Nanobody variants against the Piroplasmida ribosomal protein mL49

The site on this target poses a mixed chemical problem. An exposed strand near the start of the chain offers its backbone for pairing, but the side chains around it alternate between greasy isoleucines and polar or positively charged groups. A nearby helix adds more isoleucine and a glutamate, and the end of the chain closes one side. A binder has to cover the greasy parts without stranding the polar ones.

The target is the large ribosomal subunit protein mL49 from Piroplasmida, a component of the mitochondrial ribosome.

Target sequence: MPINIHKIPFHIRRTSSDNLAVFLKYKNNKNTVFTVIRKIKGNREILLNELAIICGHRPISMPRSIVIKGNYKNKIKQYLKGIGF

The binder is a nanobody, numbered here sequentially along the chain rather than by an antibody scheme.

Starting binder sequence: QVQLVESGGGLVQPGGSLRLSCAASGSISFYYPMGWYRQAPGKQRELVAHIFGIGMTYYADSVKGRFTISRDNAKNTVYLQMNSLKPEDTAVYYCNELRGTTRGGYLYVSPNPNSWGQGTQVTVSS

Computed backbone of the complex, before any changes:
């Protein structure tokens, strides 16, 4: 079977330690947790729509990151790995 | 290793509809690229549709506008809704958990030879 090629209009670069740049950030004396995604290139709109479905609410797009209230680190890592990153 | 079971095939008249299901067992991420393929007698197995991520889809030209691939995360199931069926759609239909790598803005996928199920027969005949 031949290889099929599909356009993914965004890219997530791994860290120098070969990890997906997805981590938790705690606020309000650790009463509130955010999931942060960094090292994003390209058109984020499709990624934001996909993450909104995965997380059940709309993420915030920041200049160098995407931020989602809640702990979605494992889900997001599985999603990114599942689409080839 | 994921085990896939196709169902929902049958005999239908031209213009009819069928919905195929691909149930997965074991540990599965519904975010992995999944695909439907078909094989008619005497022909090679061919791509029908891919789904990857939550809602990114691709269709072979021969089925665009008539077939819809979807998935239900809660049921670990991928569907193929087939409308306006033609005799040319007669085949055994297979689902597959694809292998994929994303580089430079493109997802490169291929069928996983260890992921084929038994298939489900679709026959479109008057």
């Amino acid at each position: 079977m031949p290889i099929n090629i599909h356009k993914i209009p965004f890219h997530i670069r791994r860290t120098s330690s070969d990890n997906l740049a997805v981590f938790l950030k705690y606020k309000n004396n650790k009463n509130t947790v955010f999931t942060v995604i960094r090292k994003i290139k390209g058109n984020r709109e499709i990624l934001l729509n996909e993450l909104a479905i995965i997380c059940g609410h709309r993420p915030i797009s920041m200049p160098r990151s995407i931020v989602i209230k809640g702990n979605y680190k494992n889900k997001i890592k599985q999603y990114l790995k599942g689409i080839g990153f | 290793q994921v085990q896939l079971v196709e169902s929902g095939g049958g005999l239908v008249q031209p213009g009819g509809s069928l919905r195929l299901s691909c149930a997965a067992s074991g540990s599965i991420s519904f975010y992995y690229p999944m695909g439907w393929y078909r094989q008619a007698p005497g022909k090679q197995r061919e791509l029908v549709a891919h789904i990857f991520g939550i809602g990114m889809t691709y269709y072979a030209d021969s089925v665009k506008g008539r077939f819809t691939i979807s998935r239900d995360n809660a049921k670990n199931t991928v569907y193929l809704q087939m409308n306006s069926l033609k005799p040319e759609d007669t085949a055994v239909y297979y689902c597959n958990e694809l292998r994929g790598t994303t580089r430079g803005g493109y997802l490169y996928v291929s069928p996983n030879p260890n992921s084929w199920g038994q298939g489900t027969q679709v026959t479109v005949s008057s």

In the starting model, CDR3 ran along the target strand, with backbone hydrogen bonds from binder G105, L107 and V109 to target I8, H6 and N4. CDR2 reached the helix, where the backbones of binder I54 and G55 hydrogen-bonded to target E50. All structures and binding outcomes here were computed, not measured, and any of them may be wrong.

The first variant was G53F + T102N. G53, in CDR2, made only marginal contact with target E50, Y79 and I83. T102, in CDR3, sat against I8, G84 and F85, and its side chain hydrogen-bonded to the backbone of I83. Honestly, the G53F + T102N mutant looks like a big step backward, as far as prediction goes. No reliable model of the bound variant was obtained, so the loss cannot be assigned to either mutation.

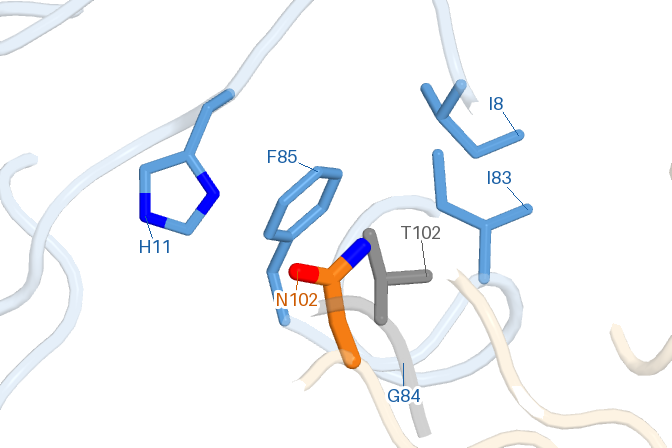
T102N, with the old side chain in gray, the new one in orange and target residues I8, H11, I83, G84 and F85 in blue. The close-ups each come from a single predicted structure, whose polar contacts are dashed; the discussion ignores those that don't recur across predictions.

Next came Y31W + S110Y. Y31, in CDR1, lay against target I54 and Y79, while S110, late in CDR3, touched I3. Record for Y31W + S110Y. Predicted outcome: loss of affinity. Both mutations added bulk, which may have been hard to fit, but the variant's pose was too uncertain to show where.

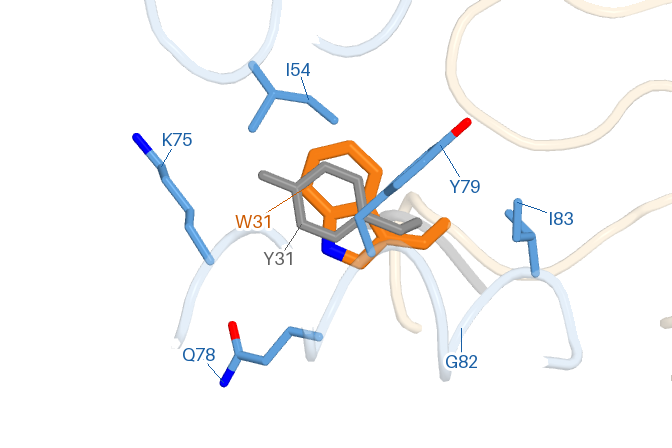
Y31W, drawn with target residues I54, K75, Q78, Y79, G82 and I83.

The next variant paired Y32M with I54D. Y32, in CDR1, only grazed target G82. Binder I54, in CDR2, was far more engaged: its side chain rested on target E50, I53 and I54. The complex between the target and the Y32M + I54D variant was predicted to bind much less tightly than the best design so far. There was no trustworthy pose, but an acidic group in place of a greasy one, beside two isoleucines and a glutamate, is a plausible cause.

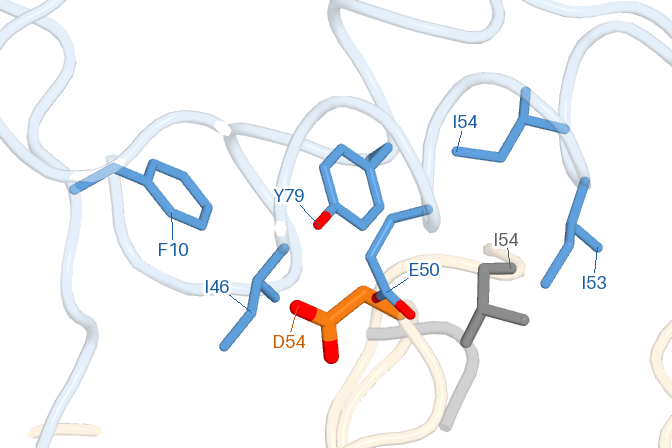
I54D, laid onto the earlier design's pose, with target residues F10, I46, E50, I53, I54 and Y79.

L107Y was made alone. L107, in the middle of CDR3, covered target I8 while its backbone paired with H6. Re: L107Y on this binder, the prediction was that it binds the target more loosely. Y107 kept the pairing and the I8 contact and added I83, and neighboring Y106 picked up H6. However, H50 lost N4, and both Y108 and S110 lost I3. The larger ring may have cost more in its surroundings than it gained directly.

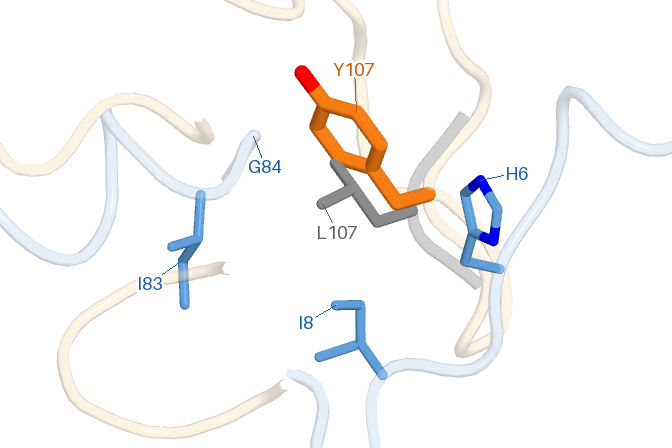
L107Y, with target residues H6, I8, I83 and G84.

Y32H + F52D returned to Y32, with its faint contact to G82, and added a change at F52, a CDR2 residue lying on target H6 and I8. With Y32H + F52D introduced, the predicted affinity of the binder for the target fell sharply. The new contacts could not be modelled with confidence. Swapping an aromatic ring for a charged group next to I8 probably hurt, though the pair leaves this unproven.

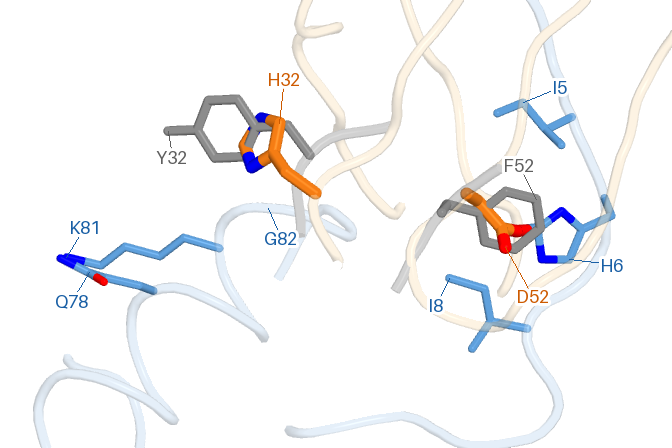
F52D and Y32H, with target residues I5, H6, I8, Q78, K81 and G82.

G53K tested the CDR2 glycine by itself, at the spot where it brushed E50, Y79 and I83. Following G53K, the target was expected to be bound far worse than by the best design so far. On charge alone, a lysine near E50 might have seemed attractive. No dependable pose came out to explain the result, but a long side chain where there had been none may simply not fit.

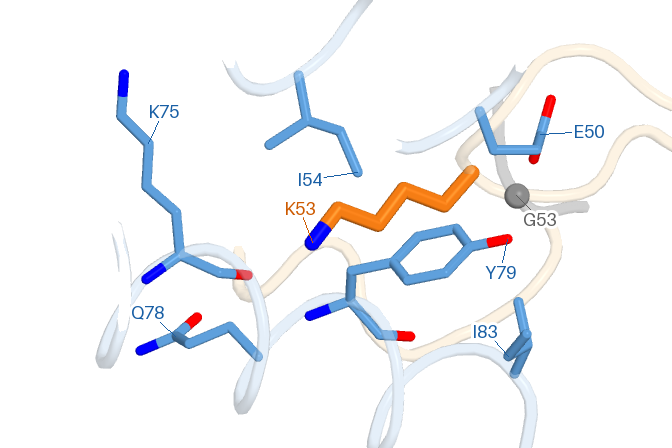
G53K, laid onto the earlier design's pose, with target residues E50, I54, K75, Q78, Y79 and I83.

Y31R + T102D put charges at two positions: Y31, against target I54 and Y79, and T102, against I8, G84 and F85 with its side-chain hydrogen bond to the I83 backbone. Honestly, the Y31R + T102D mutant looks like a large step backward in the predictions. The pose was unreliable. One likely contributor is the aspartate, whose charge would sit poorly beside I8 and F85.

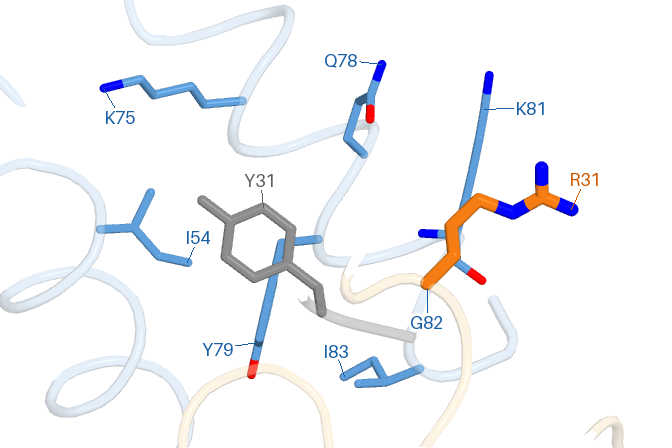
Y31R, laid onto the earlier design's pose, with target residues I54, K75, Q78, Y79, K81, G82 and I83.

Y106V shortened a CDR3 tyrosine that lay along target I5 and K7. Record for Y106V. Predicted outcome: no real change in affinity. V106 kept only light contact with I5 and H6, which suggests that the tyrosine's contacts had contributed little. The best design so far stayed as it was.

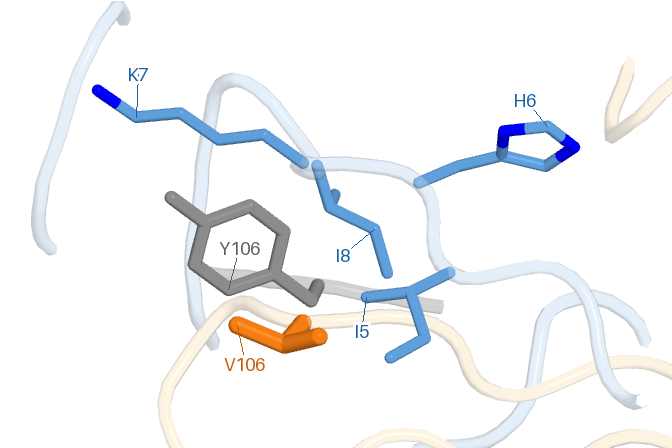
Y106V, with target residues I5, H6, K7 and I8.

I54S changed the CDR2 isoleucine alone, the one resting on target E50, I53 and I54. The complex between the target and the I54S variant was predicted to bind far less tightly than the best design so far. No sound pose was available, but serine is small and polar, so the loss of greasy surface against the two target isoleucines is the likely reason.

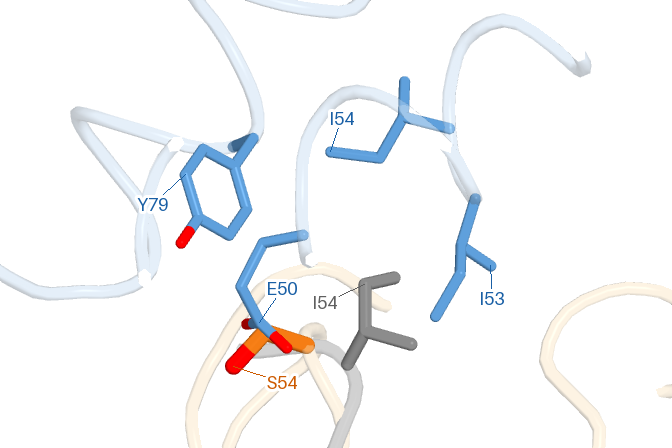
I54S, laid onto the earlier design's pose, with target residues E50, I53, I54 and Y79.

T102V revisited the CDR3 threonine among I8, G84 and F85, this time without a partner mutation. Re: T102V on this binder, the prediction was that it binds the target more tightly. V102 kept all three of those contacts, while the hydrogen bonds to I83 and G84 were absent from this model. A nonpolar side chain probably suits I8 and F85 better than a polar one. T102V became the best design so far, and V102 was carried forward.

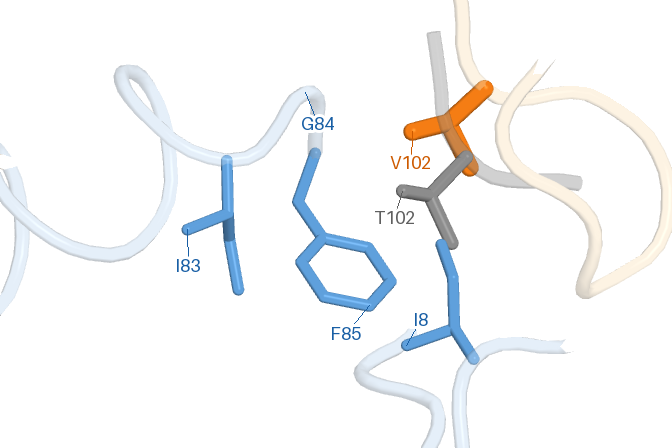
T102V, with target residues I8, I83, G84 and F85.

G53V + L107A was built on that design. G53 still skirted E50, Y79 and I83, and L107 covered I8 while its backbone paired with H6. With G53V + L107A introduced, the predicted affinity of the binder for the target fell steeply. The pose was not trustworthy. Alanine would cover less of I8, but the branched valine at 53 may be equally to blame.

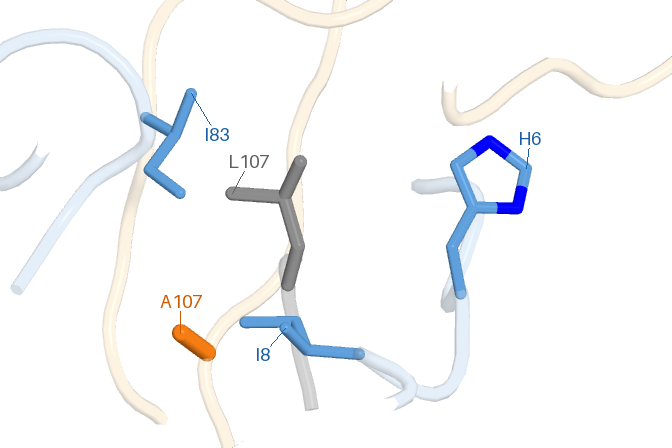
L107A, laid onto the earlier design's pose, with target residues H6, I8 and I83.

G53N + L107I altered the same two positions, with the same starting contacts. Following G53N + L107I, the target was expected to be bound far worse than by the best design so far. Isoleucine is as greasy as leucine, so lost hydrophobicity at 107 is a poor explanation. Without a dependable pose, the contacts do not settle which mutation did the damage.

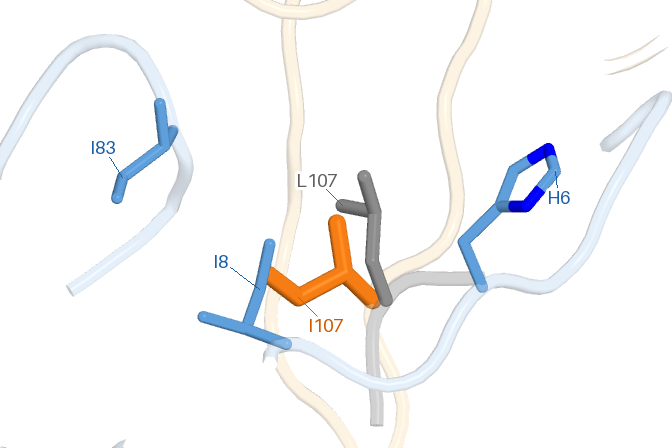
L107I, with target residues H6, I8 and I83.

H50R + G55S changed two CDR2 residues. H50 touched target N4 and hydrogen-bonded to H6, and the backbone of G55 hydrogen-bonded to E50. Honestly, the H50R + G55S mutant looks like a step backward, again by prediction. R50 still lay on H6 but lost the hydrogen bond and the N4 contact. S55 kept its backbone bond and gained another hydrogen bond to E50, while S110 lost I3. The poorer contacts at 50 are the likelier cause, though the mutations were not separated.

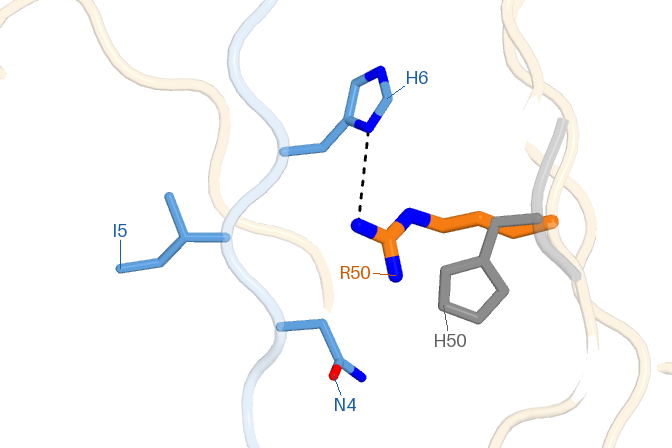
H50R, with target residues N4, I5 and H6.

Y58F + G105Y joined a CDR2 change to a CDR3 one. Y58 lay on target H6, and G105 contributed only its backbone pairing with I8. Record for Y58F + G105Y. Predicted outcome: gain of affinity. Y105 kept that pairing, spread over P9, F10, H11, K41 and G42, and hydrogen-bonded through its side chain to the G42 backbone. F58 added I8 to its H6 contact. In exchange, M56 lost P9 and I83, and L107 lost I8. The large new aromatic contact at 105 is the more obvious source of the gain, but the pair was never split. Both mutations were carried forward in the new best design so far.

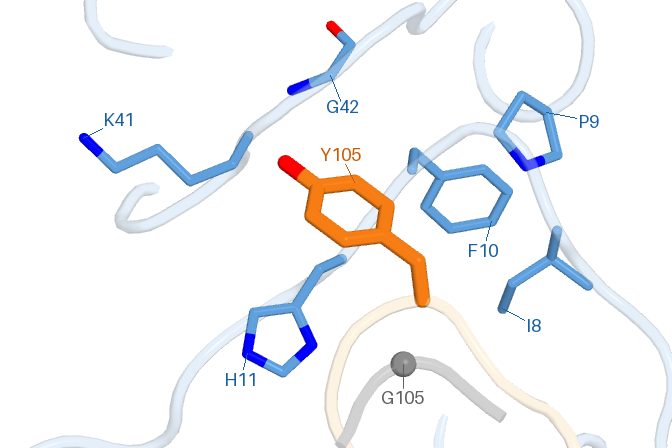
G105Y, with target residues I8, P9, F10, H11, K41 and G42.

Y106N tried a polar side chain where the tyrosine lay on I5 and K7. The complex between the target and the Y106N variant was predicted to bind about as tightly as the best design so far. N106 stayed on I5 and hydrogen-bonded to K7. L107 regained I8, while F30 in CDR1 lost Q78. These small exchanges may have roughly cancelled out, and the design was left unchanged.

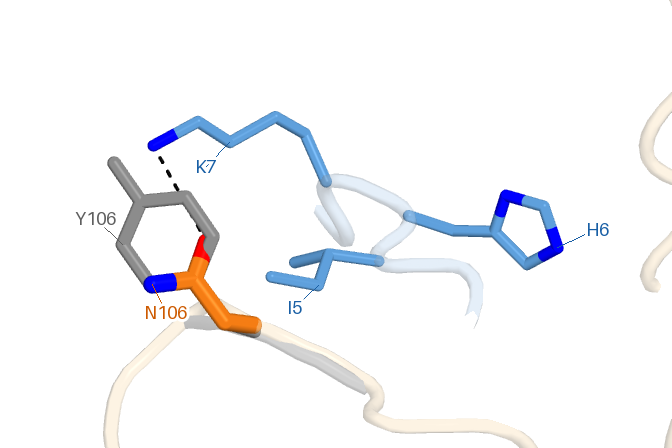
Y106N, with target residues I5, H6 and K7.

G53H + P111I combined the CDR2 glycine, still hardly in contact, with P111, a CDR3 residue touching target M1. Re: G53H + P111I on this binder, the prediction was that it binds the target more loosely. H53 made many new contacts, with a hydrogen bond to E50 and surface against E50, I53, I54 and Y79, and I111 kept M1. Y31 also gained Q78, and L107 gained I8. But F30 lost K75, Q78 and Y79, so the histidine may have crowded CDR1 out of place.

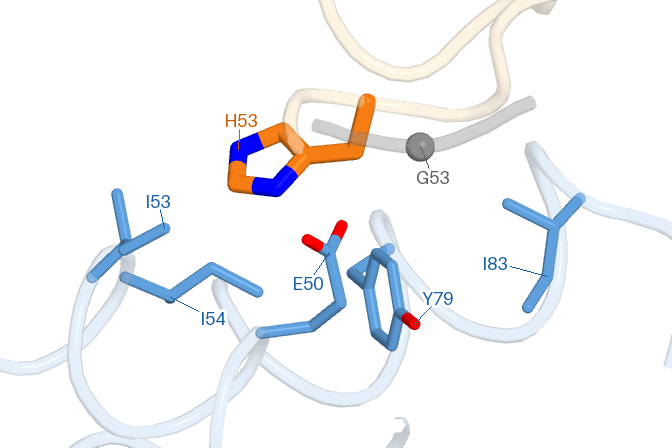
G53H, with target residues E50, I53, I54, Y79 and I83.

Y105H + Y106W replaced two neighboring CDR3 tyrosines: Y105, spread over P9 to G42 as described above, and Y106, on I5 and K7. With Y105H + Y106W introduced, the predicted affinity of the binder for the target fell heavily. H105 kept only a backbone hydrogen bond, now to H11. W106 moved onto K7, F10, H11 and G42, L107 gained I8, and F30 lost Y79. The loss of Y105's broad contact is the likely reason, though the tryptophan cannot be cleared.

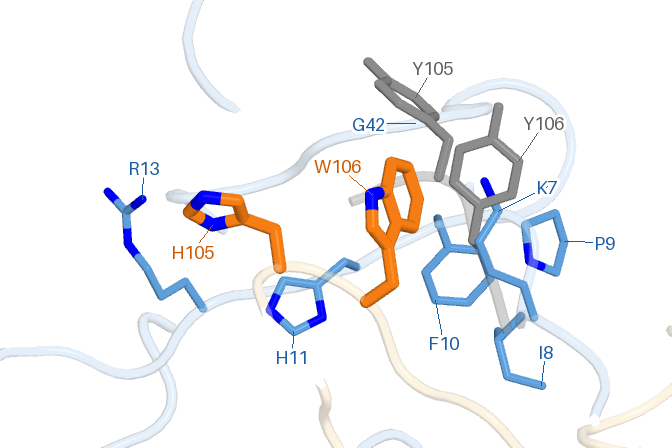
Y105H and Y106W, with the old binder laid onto the new pose and target residues K7, I8, P9, F10, H11, R13 and G42.

The best design overall was therefore the starting nanobody with T102V, Y58F and G105Y, predicted to bind far better than the start.

Final binder sequence: QVQLVESGGGLVQPGGSLRLSCAASGSISFYYPMGWYRQAPGKQRELVAHIFGIGMTFYADSVKGRFTISRDNAKNTVYLQMNSLKPEDTAVYYCNELRGTVRGYYLYVSPNPNSWGQGTQVTVSS

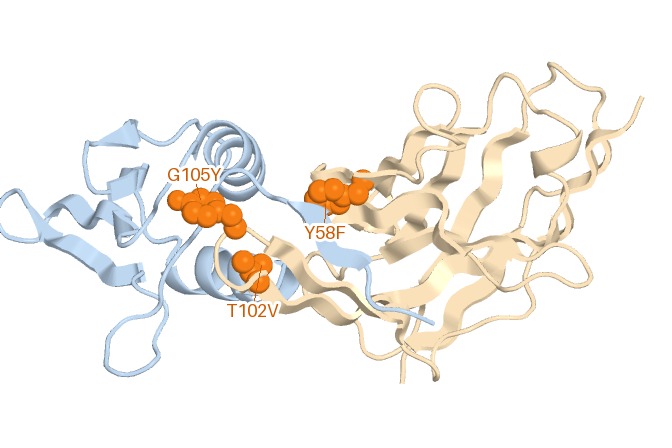
The whole final complex, with the target in pale blue, the binder in pale orange and the side chains that differ from the start as orange spheres.

Taken together, the predictions favored a binder that pairs its CDR3 backbone with the target strand and fills the greasy spots beside it. Position 102 favored a small nonpolar side chain against I8 and F85; asparagine and aspartate appeared there only in failing pairs. Position 105 favored a tyrosine reaching P9 through G42, although its gain arrived together with Y58F and its loss together with Y106W. Position 54 needed a greasy side chain against target I53 and I54, since serine alone was costly and aspartate failed in a pair.

Position 53 was best left as glycine. Lysine failed there alone, and phenylalanine, valine, asparagine and histidine all failed in pairs, even when histidine made more contacts. Leucine was the safest choice at 107: tyrosine alone was worse, while alanine and isoleucine were tried only alongside changes at 53. Histidine at 50 and an aromatic at 52 also looked worth keeping, on the weaker evidence of paired mutations. Position 106 was forgiving, accepting valine or asparagine with little change, so it is a reasonable place to adjust other properties. The separate effects of changes at 31, 32, 55, 110 and 111 remain open.

The main things to avoid, on these predictions, are charge or polarity facing the isoleucines, bulk at position 53, and judging a mutation by how many new contacts it makes without checking what its neighbors lose.